# Designing a minibinder against a bacterial amidohydrolase

The starting design is a 68-residue, three-helix minibinder: MTEAERRERELPRLFKKIRRAVKRYQRNRGSGEAEEALEEIAELSREFLPLADPRHAGFVIRYVSRRI

Its target is an amidohydrolase, possibly a single domain of it, from candidate-phyla bacteria: MIYLLINAVVHTHDDSLPIAQALAVRDGRIVEVGGSDEILWLREDDYEVIDLDGRTVVPVSGMLAPGKPANFNVLDGENTVEAWLEGVRRMVRP

Modelled complex:
């Protein structure tokens, strides 16, 4: 399953691109990181687009870069609202 | 048609062609077909970059450099 997560503030922890606005996830791994419009250029018929509504994305550990595991938290303010582990999305209860 | 509208239509189209040429390169590494694919990537990039702002240009440069 391929996910395009757009409209976010992505803290990559990758010195070459420390902050991004979107990422693509496939088979539990990050495929690409960039701006929302550039990530949408990757869209094909079976891809799912998730609008993160300006929320912050932070890695669980390491960095968010192509080839790395899709392990990150989605924050609304200071609250974690989603957790992604190896590309598996889980909503976090308030 | 405005320059912004032209970019909105053309950048995704050109990127799709670049992406296809990159995949052709990857499948054919070490052959004359891979050299042709690199030439196509260069030609498409010369068409893409005048339309792109710095963020779009940076994205495509990173995309290509990681894959060739």
């Amino acid at each position: 399953m391929i996910y395009l997560l757009i409209n976010a503030v992505v803290h990559t922890h990758d010195d070459s691109l420390p902050i991004a606005q979107a990422l693509a996830v496939r088979d539990g791994r990050i495929v690409e990181v960039g701006g929302s419009d550039e990530i949408l250029w990757l869209r094909e018929d079976d891809y799912e687009v998730i609008d993160l509504d300006g929320r912050t994305v932070v890695p669980v550990s390491g960095m968010l870069a192509p080839g790395k595991p899709a392990n990150f938290n989605v924050l609304d303010g200071e609250n974690t609202v989603e957790a992604w582990l190896e590309g598996v999305r889980r909503m976090v209860r308030p | 048609m405005t320059e912004a509208e032209r970019r909105e239509r053309e950048l995704p189209r050109l990127f799709k062609k670049i992406r296809r040429a990159v995949k052709r390169y990857q499948r054919n590494r070490g052959s004359g077909e891979a050299e042709e694919a690199l030439e196509e990537i260069a030609e498409l990039s010369r068409e893409f970059l005048p339309l792109a702002d710095p963020r779009h240009a940076g994205f495509v440069i990173r995309y290509v450099s990681r894959r060739i």

Every structure and binding outcome here comes from computation rather than experiment.

The binder's Leu11, Pro12 and Phe15 (helix 1), Phe48 (helix 2), and His56 and Phe59 (helix 3) surround target Trp41, which shares a helix with Asp37, Glu38 and Leu42. Binder Arg19 forms a salt bridge with target Glu44, while binder Arg66 and Arg67 pair with Glu32 on a target strand. All substitutions are in the binder, each made on the best design so far.

Candidate 1. Is it correct that changing phenylalanine 59 to asparagine improves on the starting design? Prediction: Incorrect; it underperforms. The ring lay across target Glu32, Gly34, Glu38 and Trp41. Asparagine reaches only Glu38, and the binder shifts. Its new hydrogen bond apparently cannot replace that broad packing.

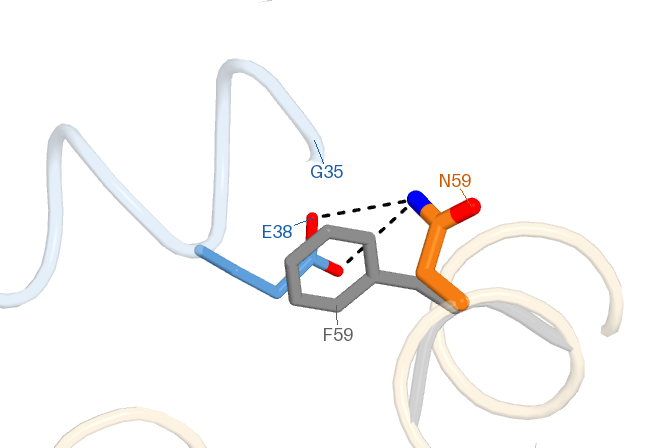
Phenylalanine 59 to asparagine near target Gly35 and Glu38, with the old binder laid onto the new pose (old side chain gray, new orange, target blue). These views use one predicted model apiece and draw its polar contacts as dashes; the text counts only contacts that most of the models share.

Candidate 2. What do proline 12 to isoleucine, phenylalanine 59 to histidine and tyrosine 63 to methionine do to binding? Prediction: They impair it greatly. No reliable placement emerges. Pro12 and Phe59 touched target Trp41, and Tyr63 touched target Glu32. Losing Phe59 is a plausible cause, though the three effects cannot be separated.

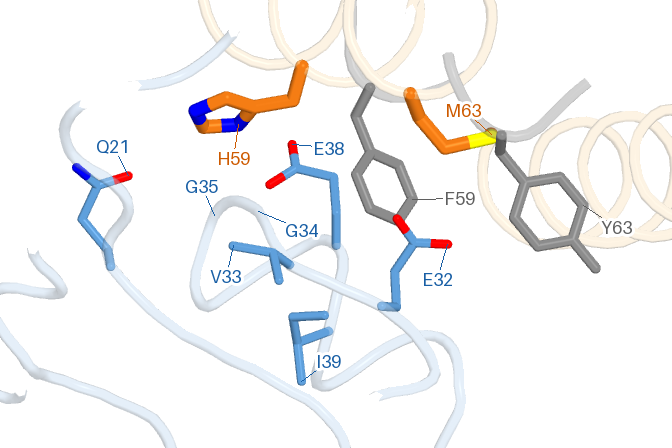
Phenylalanine 59 to histidine and tyrosine 63 to methionine, near target Glu32, Gly34 and Glu38.

Candidate 3. With arginine 6 to alanine and lysine 16 to glutamine, does the binder hold more tightly? Prediction: Yes, more tightly. Neither original helix 1 residue had a steady contact, nor does Ala6, but Gln16 hydrogen-bonds to the backbone of target Trp41. That bond may explain the gain, although neither substitution is tested alone. Both are carried forward.

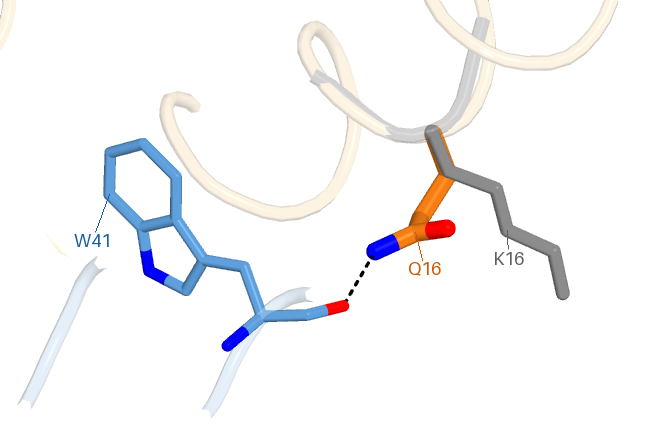
Lysine 16 to glutamine beside target Trp41.

Candidate 4. Is it correct that proline 12 to aspartate with histidine 56 to arginine outperforms the best design so far? Prediction: Incorrect; it falls far behind. The model cannot place it confidently. Both original residues touched target Trp41, and His56 also hydrogen-bonded to target Asp37 and lay against Glu38. This pair alone cannot show which change is responsible.

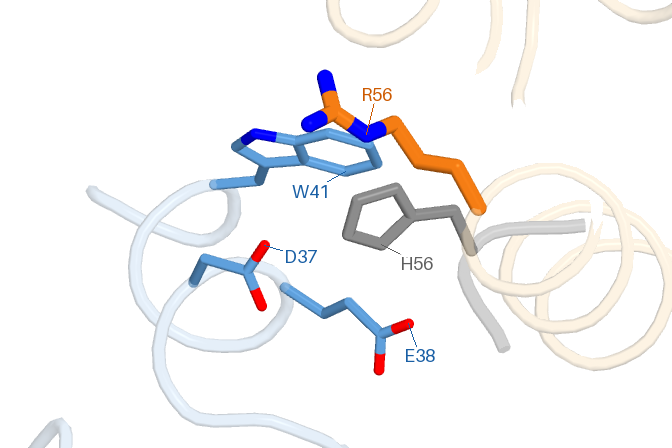
Histidine 56 to arginine near target Asp37, Glu38 and Trp41.

Candidate 5. How do proline 12 to serine, arginine 55 to aspartate and tyrosine 63 to arginine affect binding? Prediction: They weaken it severely. The binding position becomes uncertain. In the best design so far, helix 3's Arg55 bridges to target Asp37 and Glu38, so aspartate could turn attraction into repulsion. Losing Pro12's packing or Tyr63's faint contacts may also contribute.

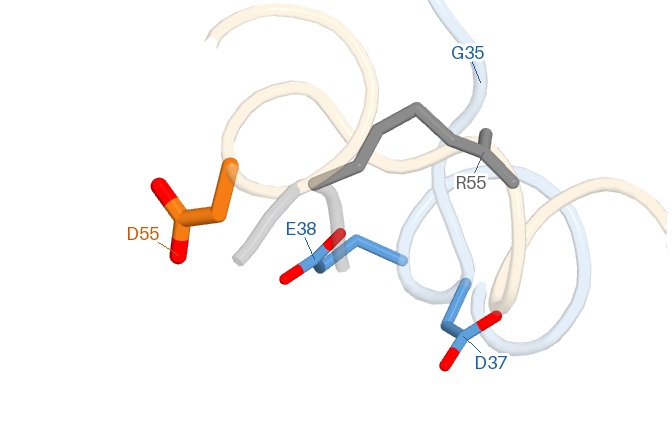
Arginine 55 to aspartate near target Gly35, Asp37 and Glu38.

Candidate 6. Does histidine 56 to aspartate tighten binding? Prediction: No, it binds about as tightly. Aspartate still touches target Trp41 and makes a backbone hydrogen bond with Glu38, despite their like charges. Target Asp37 loses its bonds to binder residues 55 and 56, which suggests they are dispensable. His56 stays.

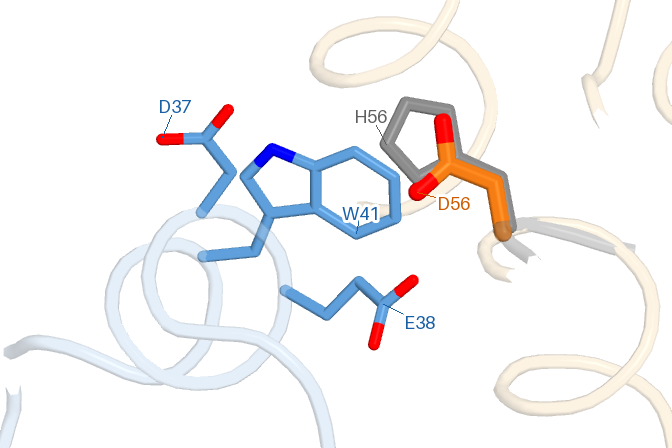
Histidine 56 to aspartate near target Asp37, Glu38 and Trp41.

Candidate 7. Is it correct that proline 12 to aspartate alone outperforms the best design so far? Prediction: Correct; it comes out ahead. Aspartate keeps the packing on target Trp41 and adds a salt bridge to target Arg43, a likely source of the gain. Binder Glu8 now hydrogen-bonds to Trp41, and binder Arg19 trades target Glu44 for the Arg43 backbone. Asp12 is kept, and suspicion for candidate 4 falls on Arg56.

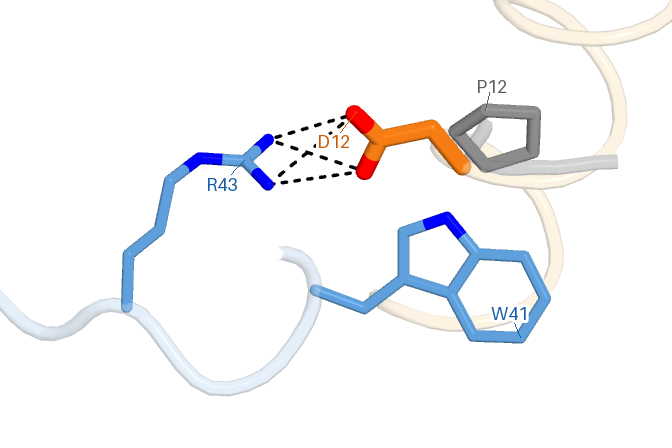
Proline 12 to aspartate beside target Trp41 and Arg43.

Candidate 8. What does phenylalanine 59 to asparagine do in this newer background? Prediction: It impairs binding greatly. Without the ring against target Glu32, Glu38 and Trp41, no convincing complex emerges. The added contacts on helix 1 apparently cannot compensate.

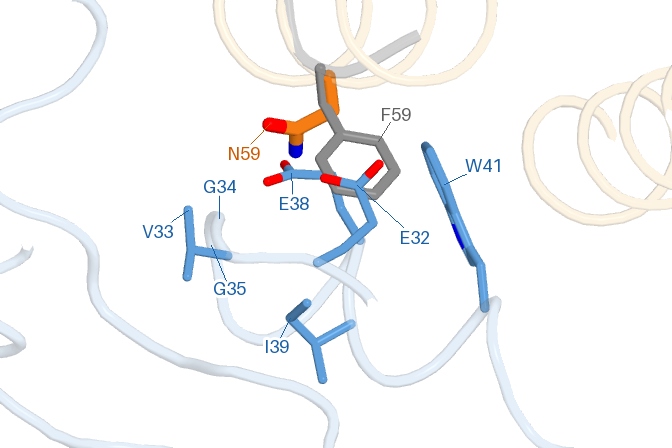
Phenylalanine 59 to asparagine, laid onto the earlier design's pose near target Glu32, Glu38 and Trp41.

Candidate 9. Do glutamate 43 to arginine and histidine 56 to aspartate make the binder hold more tightly? Prediction: No, far less tightly. Binder position 43, on helix 2, has no steady contact before or after, and Asp56 sits as in candidate 6. Yet binder Asp12 loses its bridge to target Arg43. Asp56 was tolerated earlier, so the new arginine is suspect, though the contacts do not show how it would act.

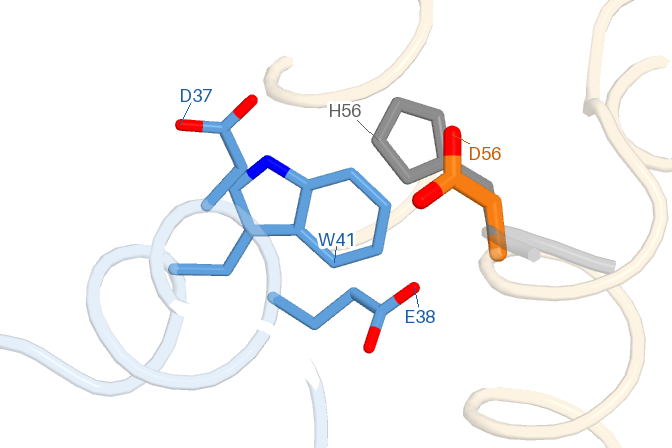
Histidine 56 to aspartate alongside target Asp37, Glu38 and Trp41.

Candidate 10. Is it correct that aspartate 12 to glutamate with arginine 66 to glutamine beats the best design so far? Prediction: Incorrect; it underperforms. Glu12 still touches target Trp41 but misses the bridge to Arg43. Neutral Gln66 still touches target Pro66 but gives up the bridge to Glu32. Either loss could matter.

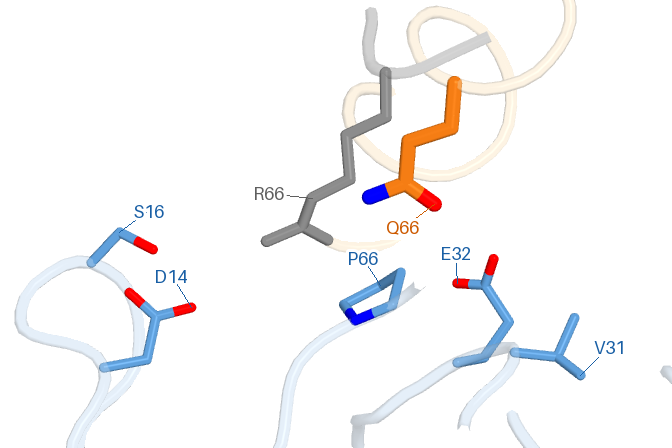
Arginine 66 to glutamine near target Val31, Glu32 and Pro66.

Candidate 11. What do aspartate 12 to alanine, arginine 27 to lysine and arginine 67 to asparagine do to binding? Prediction: They impair it sharply. Ala12 touches target Trp41 but cannot pair with Arg43, and Asn67 only grazes target Glu32, Arg67's former partner. Binder position 27 stays off the interface. New bridges from binder Arg19 and Lys23 to target Glu44 seem a poor exchange.

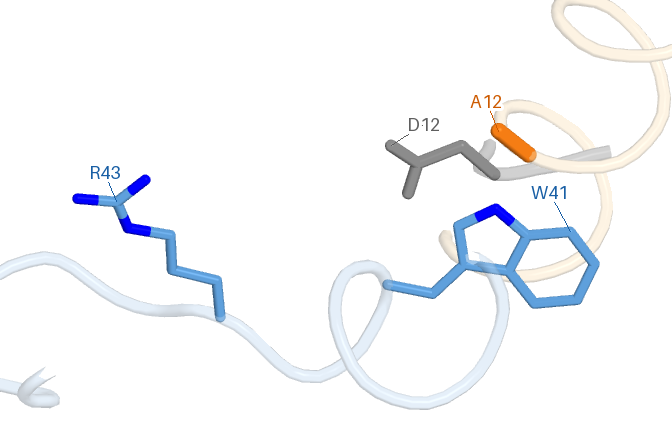
Aspartate 12 to alanine beside target Trp41 and Arg43.

Candidate 12. Does phenylalanine 15 to aspartate give tighter binding? Prediction: No, much weaker binding. The model finds no dependable pose. Phe15 covered target Trp41 and Leu42, and a small, charged side chain that favors water is probably a poor match for that greasy patch.

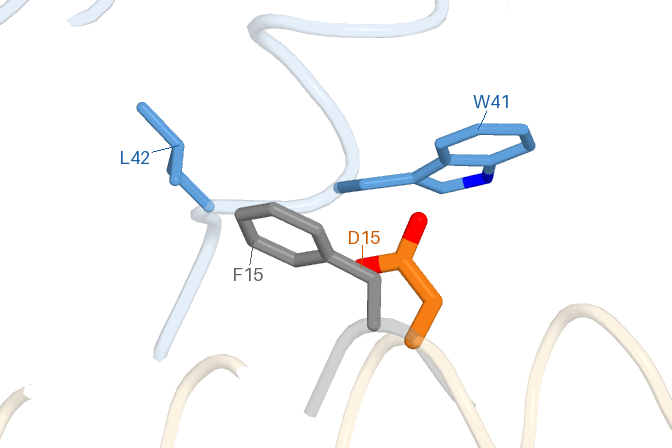
Phenylalanine 15 to aspartate near target Trp41 and Leu42.

Candidate 13. Is it correct that glutamate 8 to arginine, arginine 19 to glutamine and valine 60 to leucine together improve the design? Prediction: Incorrect; it does far worse. Arg8 replaces a like-charge approach to target Asp37 with a salt bridge, but loses the hydrogen bond to Trp41. Gln19 still touches target Leu42 but drops the backbone bonds to Leu42 and Arg43. Leu60 loses valine's slight touch on Trp41. The lost hydrogen bonds may outweigh the better charge pairing.

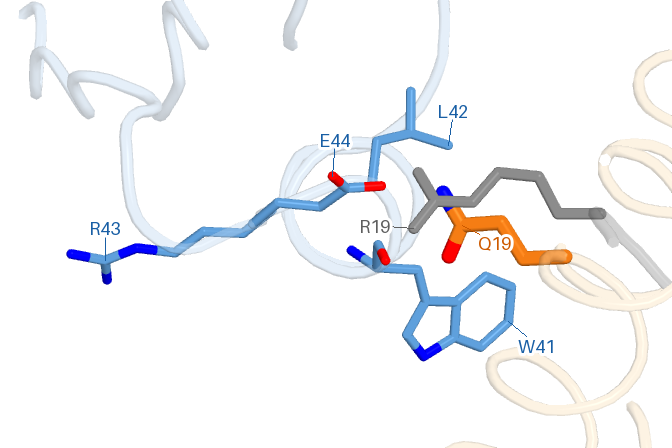
Arginine 19 to glutamine near target Leu42, Arg43 and Glu44.

Candidate 14. How does phenylalanine 59 to alanine affect binding? Prediction: It weakens it greatly. No trustworthy placement remains. A methyl group cannot span target Glu32, Glu38 and Trp41, which suggests that asparagine's shortcoming was lost bulk and not polarity alone.

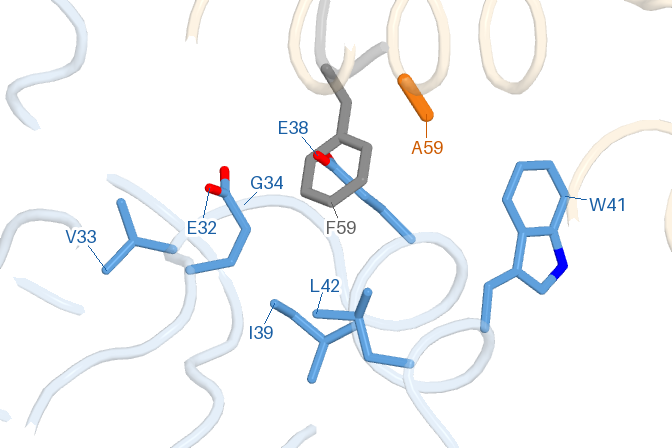
Phenylalanine 59 to alanine near target Glu32, Glu38 and Trp41.

Candidate 15. Does glycine 58 to alanine make the binder hold more tightly? Prediction: No, about as tightly. Alanine generally favors helices, but neither residue at this helix 3 position steadily touches the target. Binder Arg55 comes away from target Glu38 at little apparent cost. Gly58 stays.

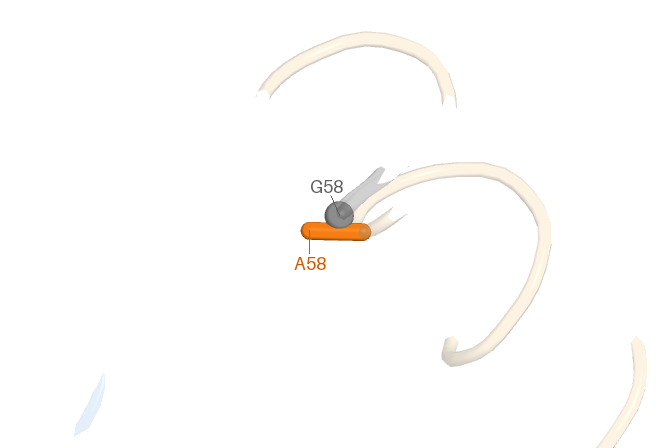
Glycine 58 to alanine, with no target residue close enough to draw.

Candidate 16. Is it correct that aspartate 12 to glutamate with phenylalanine 48 to isoleucine outperforms the best design so far? Prediction: Incorrect; it underperforms. Ile48 loses the ring's contact with target Trp41. As in candidate 10, Glu12 misses target Arg43, and binder Glu8 and Arg19 each lose a hydrogen bond. The repetition suggests that glutamate's extra length fits poorly, though Ile48 may share the blame.

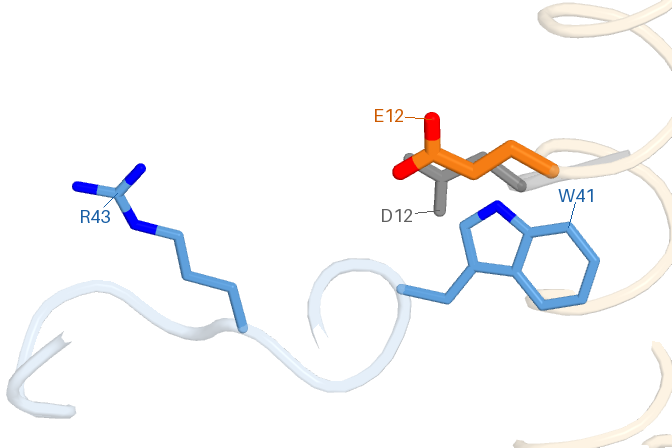
Aspartate 12 to glutamate beside target Trp41 and Arg43.

Candidate 17. What do lysine 23 to arginine, histidine 56 to aspartate and valine 60 to leucine do to binding? Prediction: They enhance it. Arg23 on helix 1 and Leu60 on helix 3 make no steady target contact. Asp56 keeps the packing on target Trp41 and makes its backbone bond with Glu38, although both it and binder Asp53 bring like charges near Glu38. The contacts do not clearly explain the gain. All three substitutions are kept.

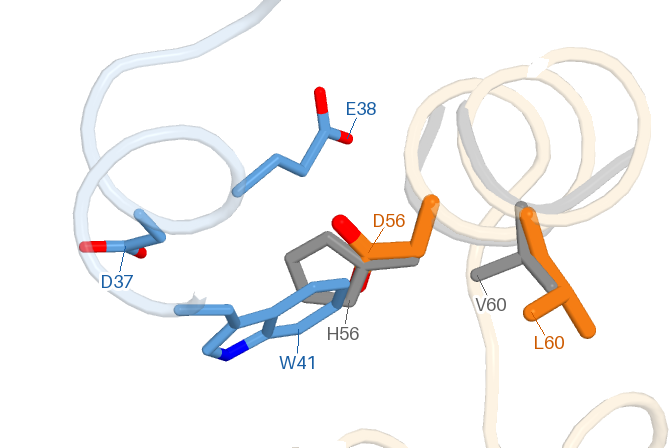
Histidine 56 to aspartate and valine 60 to leucine, near target Asp37, Glu38 and Trp41.

Candidate 17 is the best overall, with a confidently modelled interface and far better predicted binding than the start. It carries Ala6, Asp12, Gln16, Arg23, Asp56 and Leu60.

Final sequence: MTEAEARERELDRLFQKIRRAVRRYQRNRGSGEAEEALEEIAELSREFLPLADPRDAGFLIRYVSRRI

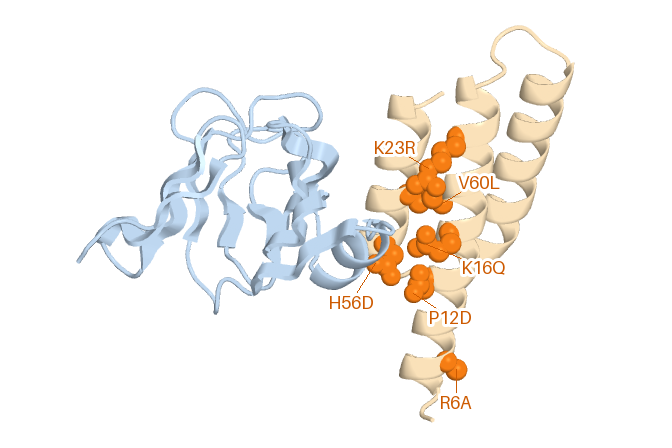
The final complex, with the target pale blue, the binder pale orange and side chains that differ from the start as orange spheres.

What does this target want from a binder? The predictions favor nonpolar packing around target Trp41 and Leu42, above all from binder Phe15 and Phe59, with Leu11 and Phe48 alongside. At binder position 12 they favor aspartate, which pairs with target Arg43 where glutamate and alanine do not.

With less certainty, since these positions changed only in combinations, they favor hydrogen bonds from binder Glu8, Gln16 and Arg19 to the target's Trp41 to Arg43 stretch, and binder Arg66 and Arg67 facing target Glu32. Binder position 56 accepts histidine or, depending on the other substitutions, aspartate.

The predictions argue against small or polar replacements for Phe15 and Phe59 and, more tentatively, against arginine at binder position 43 or 56 and aspartate at 55. Charge matching alone is a poor guide: every candidate that gains a bridge to target Glu44 is predicted to bind less well, while the best design tolerates like charges beside target Asp37 and Glu38.